The starting design is a 70-residue minibinder of three helices, and it has no well-defined predicted position on its target, the bacterial cell division protein ZapA. All structures and effects described here are computed, and none has been confirmed by experiment.

Target sequence: MAASRNYTEVIIDGKVFTLSGFESEEYLQKVSNYLNHKIAECSENESYKKQSSDTKSILLALNIADDYFKAKEQGTSLEIDMESKDKEMYDLKHELISAQIKLENADRAMEKMKEENQELQMKIVQLETEMKNHRKN

Starting binder sequence: SGAEFMAQLLALFSMTLEQAIARTQQMIEDLEEELEEAEGDESRREELKVMILIVQVIKQMLEYRWADNN

The two are predicted to dock like this:
């Protein structure tokens, strides 16, 4: 069973248009507002103003389609950039974790060497004391 | 397909008003058929829905012009 179509009457350039689709009335009204804004924009162009009504309709449609496809291309490009940045962030996060682990291991190794150094120092003192006591004897 | 759609719109310039109305109606029917065939491809379906709206507006603008001339 096909989904029900919404039929919404909107005003475009002072005339009633019936738009249909699966979108809400609110959305179709937003589309009509965009179209009226675009018509006003085009009407400021002297080359556009000189055209016949038939030509104006086709030129308007071309401008709208051009806007849509340019916006879609820009959105696709941004999605690709976002995916690339997400991968870069993922890689950097893993590099950071790896570096943190290496730093923790280095810190542990340094503390162990300090402990060994202290033990050796104490052993030197012990041996020096034993040598001194041996001589008394 | 964006370039194909733009080419189809440009072709309307070489038509009479009556021919352009018939052509836009055919374009809508073709796009609606393509929309049904694109089930599962939401990006393509969205693109087709926008194309259908554009052509619907064109057709009605041309129809108003036809009514004014006749």
């Amino acid at each position: 069973m096909a989904a029900s179509r919404n039929y919404t009457e909107v005003i475009i350039d002072g005339k009633v248009f019936t738009l249909s689709g699966f979108e809400s009335e609110e959305y179709l009204q937003k589309v009509s507002n965009y179209l009226n804004h675009k018509i006003a924009e085009c009407s400021e162009n002297e080359s556009y103003k000189k055209q016949s009504s038939d030509t104006k309709s086709i030129l308007l449609a071309l401008n709208i389609a051009d806007d849509y496809f340019k916006a879609k291309e820009q959105g696709t490009s941004l999605e690709i950039d976002m995916e690339s940045k997400d991968k870069e962030m993922y890689d950097l996060k893993h590099e950071l974790i790896s570096a943190q682990i290496k730093l923790e291991n280095a810190d542990r190794a340094m503390e162990k060497m300090k402990e060994e150094n202290q033990e050796l120092q104490m052993k030197i003192v012990q041996l020096e004391t034993e040598m001194k006591n041996h001589r008394k004897n | 397909s964006g370039a194909e759609f733009m080419a189809q719109l440009l072709a309307l310039f070489s038509m009479t008003l009556e021919q352009a109305i018939a052509r836009t109606q055919q374009m809508i029917e073709d796009l609606e058929e393509e929309l049904e065939e694109a089930e599962g491809d939401e990006s393509r379906r969205e693109e087709l829905k926008v194309m259908i709206l554009i052509v619907q507006v064109i057709k009605q603008m041309l129809e108003y012009r036809w009514a004014d001339n006749n």

Each step makes one or two substitutions in the reference, meaning the best design so far, and is judged against it.

For the M51W variant, the predicted binding affinity declines. A flexible methionine in binder helix 3 gives way to a bulky, rigid indole. Neither version settles reliably on ZapA, so there are no contacts to explain the decline, and M51 stays.

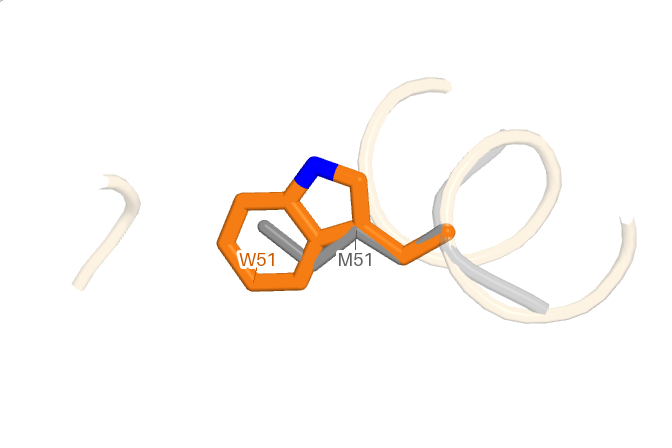
M51W with the old binder laid onto the new pose, the old side chain gray and the new one orange; target residues, blue in close-ups, are too distant to be drawn here. Throughout, dashed lines are the polar contacts of just the one model drawn; some don't hold up in repeat predictions, and the text doesn't count them.

The complex between ZapA and the M6F/V57I variant is predicted to hold together less tightly than the reference complex. Both substitutions enlarge a hydrophobic side chain, adding a ring in helix 1 and a methylene in helix 3. The binder's placement remains uncertain, neither change can be singled out, and both are dropped.

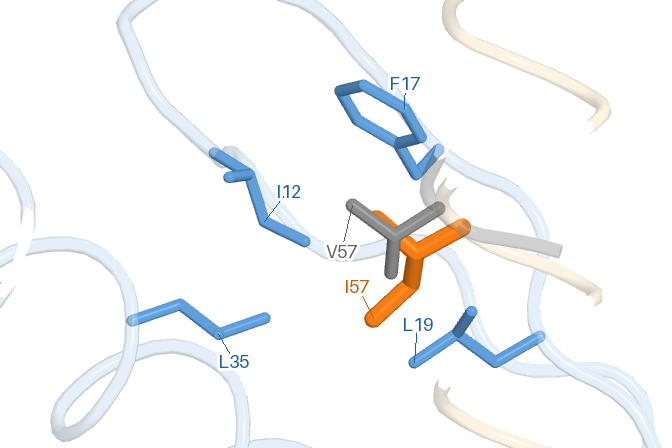
V57I with target residues I12, F17, L19 and L35.

The V50R mutant is expected to bind less avidly than the reference. It trades a small nonpolar side chain in helix 3 for a long, positively charged one. With no dependable pose before or after, the cause is unclear, and the starting design remains the reference.

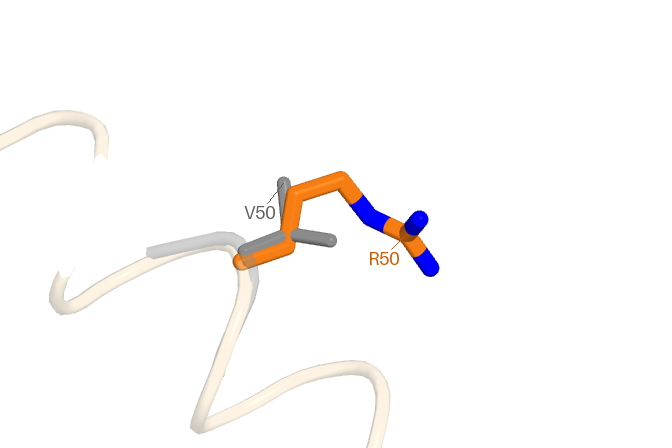
V50R with the old binder laid onto the new pose and no target residue near enough to draw.

Swapping in E47D is predicted to make the design a stronger binder, and it now takes up a definite position on ZapA. From helix 3, D47 hydrogen-bonds to target Y68 and lies against target K72, forming a salt bridge with it. Aspartate keeps the charge of glutamate on a shorter, less flexible arm, which may hold the carboxylate at a distance suited to both partners. E47D is carried forward.

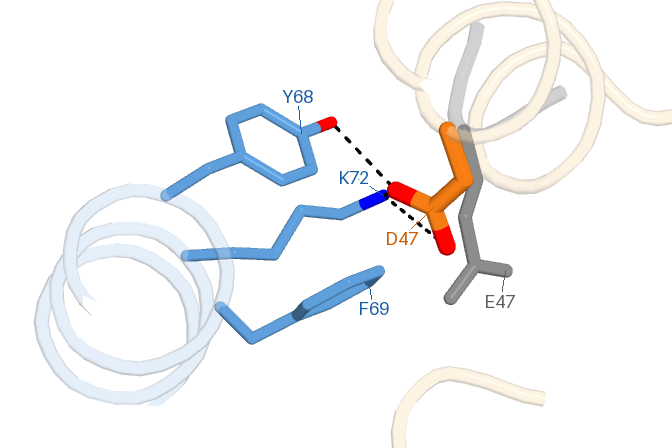
E47D with target residues Y68, F69 and K72.

The L17K/V50L variant's predicted affinity decreases sharply. In the reference, L17 of helix 2 only grazes target D54, while V50 of helix 3 rests on target Y68. Lysine could in principle pair with that aspartate, and leucine keeps position 50 hydrophobic, yet the variant has no reliable pose. The larger leucine may crowd the tyrosine, or lysine may disturb the binder's own packing. Neither is kept.

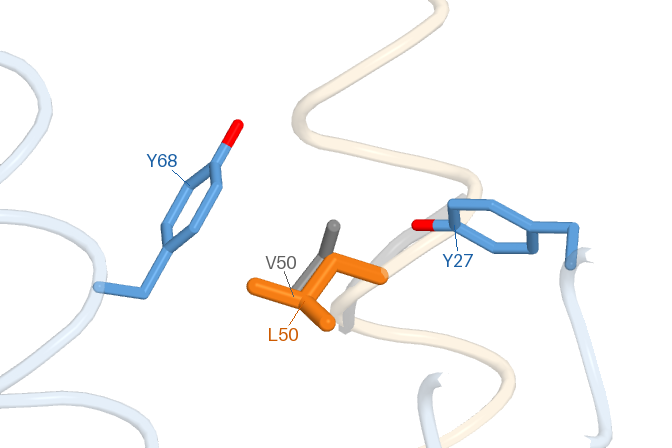
V50L with target residues Y27 and Y68.

For the Q60S variant, the computed affinity declines steeply. Q60, in helix 3, lies against F17 and T18 on a target strand and hydrogen-bonds to the T18 backbone. With serine, the binder's placement becomes uncertain. Serine can form hydrogen bonds too, but it is probably too short to reach the strand, and Q60 stays.

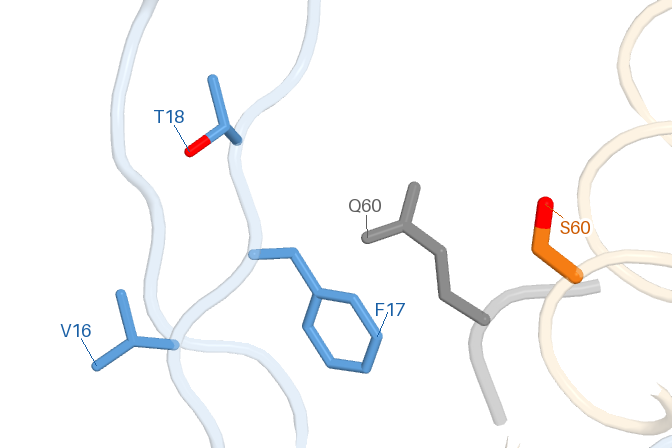
Q60S with target residues V16, F17 and T18.

The complex with the V57K variant is modelled as far less tight than the reference complex. V57 of helix 3 sits against target I12 and L35, a hydrophobic spot where a strand meets a helix. Lysine would bring a charge among these nonpolar side chains, a likely reason why the variant no longer docks in a defined way. V57 is retained.

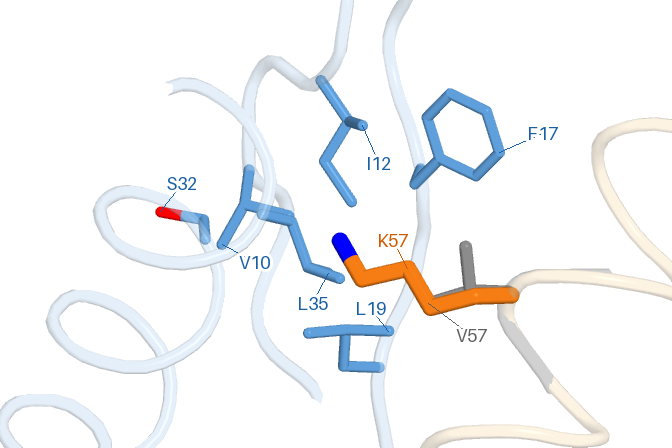
V57K, with the variant laid onto the earlier design's pose, among target residues including I12, F17, L19 and L35.

The Q56L mutant is expected to bind much less avidly than the reference. Q56, in helix 3, hydrogen-bonds to both the backbone and the side chain of S20 on the target strand. Leucine is of similar size, but its side chain can make neither bond, and the predicted pose becomes unreliable. The position appears to depend on its polar group, and Q56 stays.

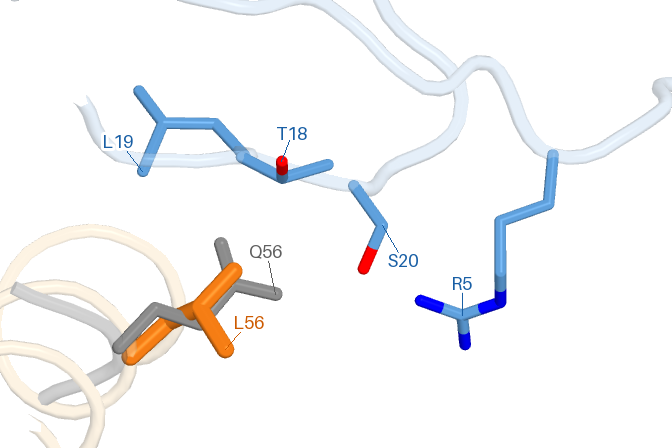
Q56L with target residues R5, T18, L19 and S20.

Swapping in G2Y and F5L leaves a much weaker predicted binder. Near the start of helix 1, G2 makes only glancing contact with target F69, and F5 covers target A65. The variant cannot be placed with confidence. Leucine may cover the small alanine less well than a ring does, or tyrosine may not fit where glycine was, but this step cannot separate the two. Both are discarded.

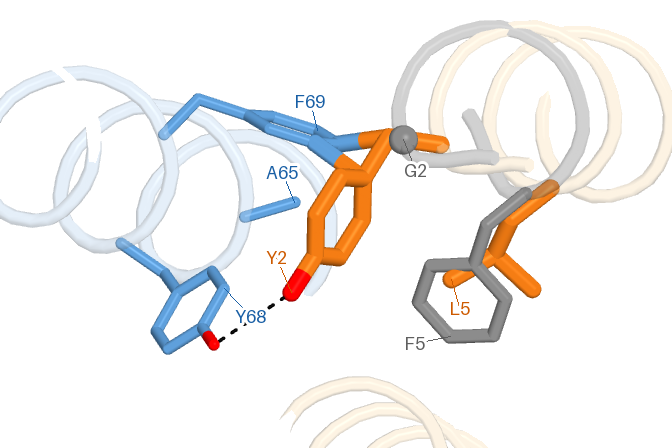
G2Y and F5L with target residues A65, Y68 and F69.

The V50Q variant's computed affinity decreases greatly. The valine that rests on target Y68 becomes a longer, polar residue, and the binder loses its defined position. Because this substitution comes alone, it shows that position 50 of helix 3 is sensitive in its own right. A compact nonpolar group seems to suit the tyrosine ring, and V50 stays.

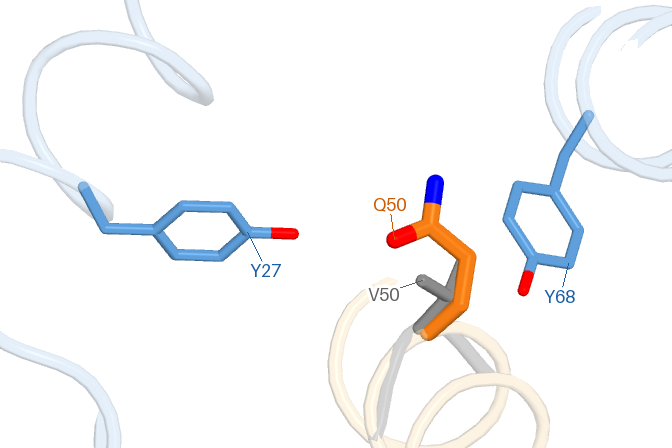
V50Q, with the variant laid onto the earlier design's pose, beside target residues Y27 and Y68.

For the L53F/Y64F variant, the predicted affinity declines, although the binder stays docked. Both positions are in helix 3. L53 contacts target L28, whereas F53 meets target L19, V31 and L35 instead. F64 still lies on target K15 and F17, but without the hydroxyl it loses the hydrogen bond to the target V16 backbone. The lost bond, the shifted packing or both could be responsible, and the reference is unchanged.

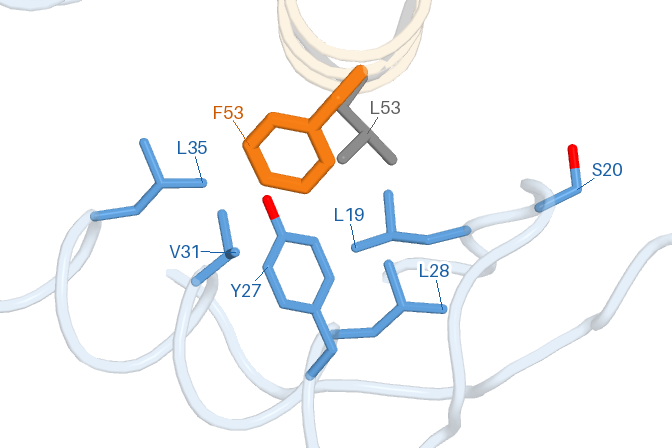
L53F with target residues including L19, L28, V31 and L35.

The complex with the E46F/V50D variant is predicted to be much looser than the reference complex. In helix 3 of the reference, E46 skims target Y68 and K72, and V50 sits on that same tyrosine. The variant has no trustworthy pose. A charge in place of valine is a plausible cause, in line with the other losses at position 50, but replacing an acid near the target lysine with a bulky ring may also count. Neither substitution is kept.

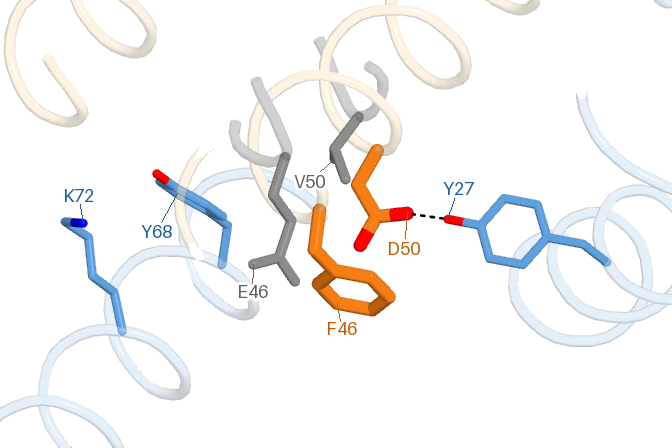
V50D and E46F with target residues Y27, Y68 and K72.

The A20Q mutant is expected to bind far more avidly than the reference. A20, in helix 2, has no consistent contact with ZapA, while the longer glutamine just reaches target D54 and I58. So light a touch does not explain so large a gain. Glutamine might help the binder's helices settle against the target, but that is conjecture. A20Q joins E47D in the reference.

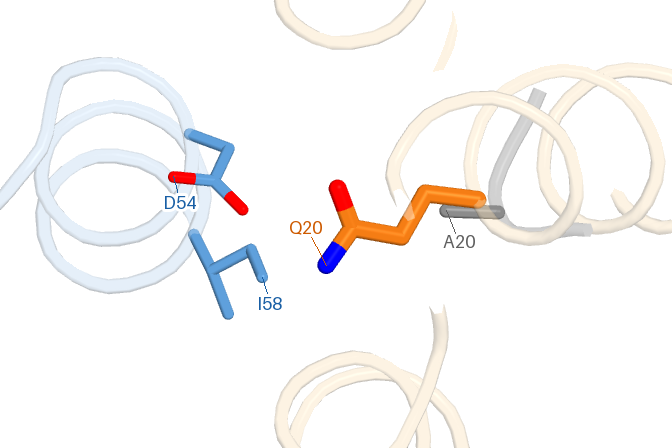
A20Q with target residues D54 and I58.

Swapping in Q60R is predicted to leave a far weaker binder. Arginine in this helix 3 position still leans on target F17, but it gives up both the packing against target T18 and the hydrogen bond to its backbone. Farther away, binder D47 loses a contact it makes with target F69 in the current reference. Since both the shorter serine and the longer arginine do poorly, the strand appears to favor the particular reach and amide group of glutamine. Q60 stays.

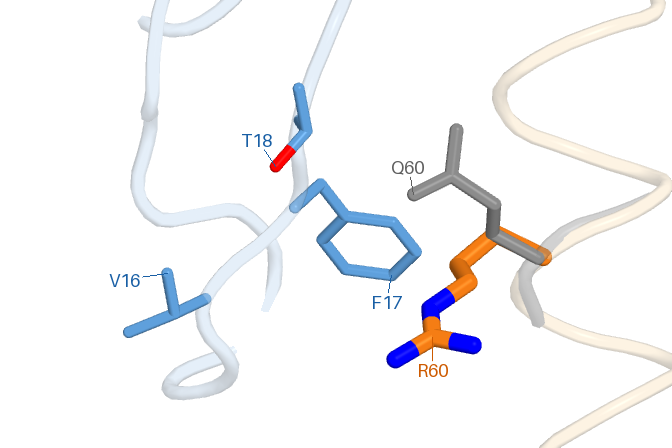
Q60R with target residues V16, F17 and T18.

The E32D/M61I variant's modelled affinity decreases sharply. In the reference, E32 of helix 2 forms a salt bridge with R5 in a target loop, and M61 of helix 3 fits among target F17, S57 and L60. The variant has no settled placement. Aspartate may fall short of the arginine, and branched isoleucine may not follow the path of flexible methionine. Either could account for the loss, and both are dropped.

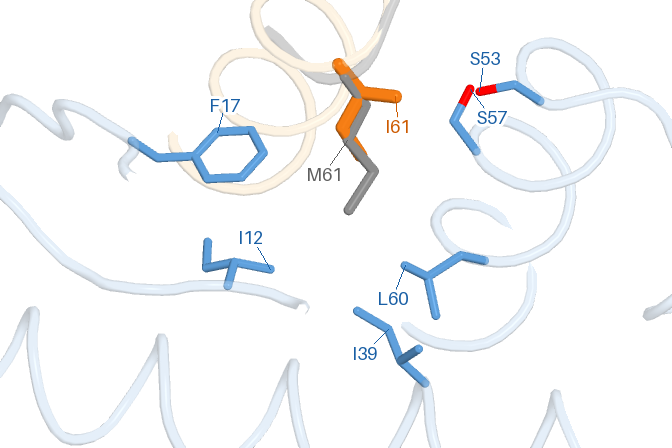
M61I with target residues including F17, S57 and L60.

For the I58L/R65V variant, the predicted affinity improves. Both substitutions lie in the later part of helix 3. L58 keeps the contacts that isoleucine makes with target S57 and A61 and also reaches the target's own I58. V65 lies against target S53, as arginine does. Leucine's branching may fit the target helix better, though removing the long, charged arginine could matter as much. Binder D47 again loses its contact with target F69, which suggests that this contact is dispensable. Both substitutions are carried forward.

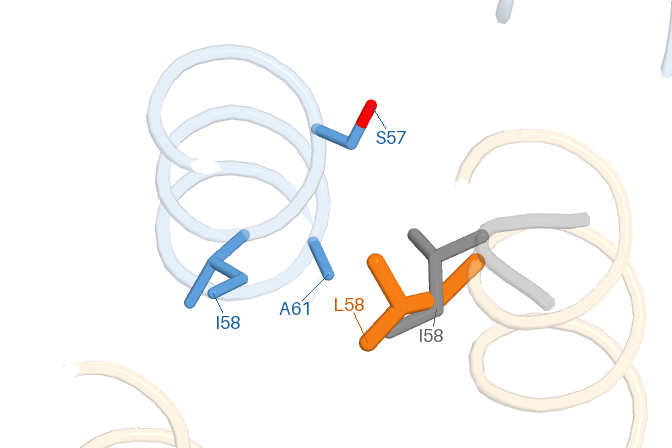
Binder substitution I58L with target residues S57, I58 and A61.

The complex with the K49N variant is predicted to be about as tight as the reference complex. K49 of helix 3 forms a salt bridge with E23 in a target loop, whereas the shorter, neutral asparagine hardly reaches it. The ion pair seems to contribute little, perhaps because water competes for both charges. With no clear gain, the reference keeps K49.

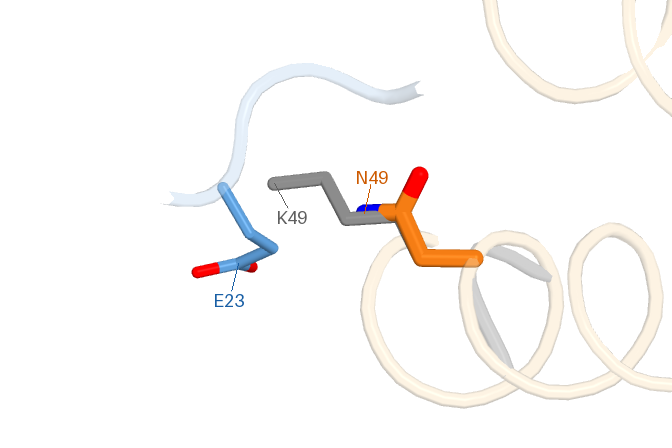
K49N with target residue E23.

The best design of the series carries E47D, A20Q, I58L and R65V. It ranks far above the starting design and has a confidently predicted interface.

Final binder sequence: SGAEFMAQLLALFSMTLEQQIARTQQMIEDLEEELEEAEGDESRREDLKVMILIVQVLKQMLEYVWADNN

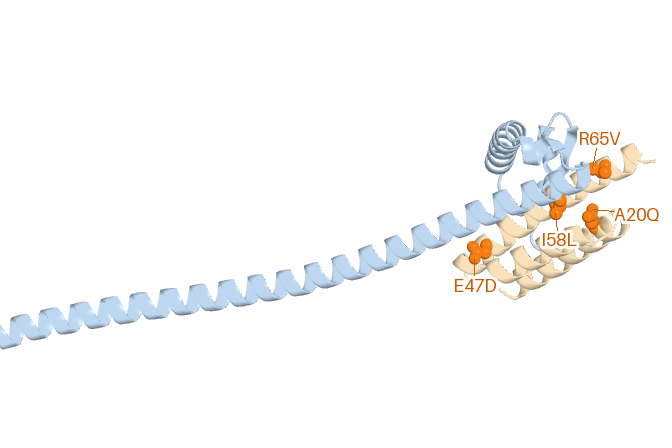
The whole final complex, with ZapA pale blue, the binder pale orange and the side chains that differ from the start as orange spheres.

The predictions favor a binder that lays helix 3 across both the strands and the helices of ZapA, with hydrophobic side chains flanked by polar groups of closely matched length. Along the target strand, they favor glutamine at binder positions 56 and 60, hydrogen-bonding to target S20 and the T18 backbone. Tyrosine at 64 adds a bond to the target V16 backbone, though its value is tested only in a pair. At target Y68 and K72, they favor aspartate over glutamate at binder position 47, next to a compact valine at 50.

The nonpolar surface between these sites takes binder L53, I54, V57, L58 and M61, with L58 favored as part of a pair with V65. Helix 1 adds F5, M6, L9, L10, L12 and F13 against the target helix from T55 to D66, although none of these is tested alone. In helix 2, glutamine is strongly preferred to alanine at position 20, for reasons the contacts leave open, and E32 pairs with target R5. The salt bridge from binder K49 appears optional.

The changes to avoid, by these predictions, are a positive charge at binder position 57, a longer or polar residue at 50, and replacements at 56 or 60 that give up the hydrogen bonds to the target strand. Added aromatic bulk also deserves caution, since every variant that introduces a new ring ranks lower, although most of them carry a second substitution.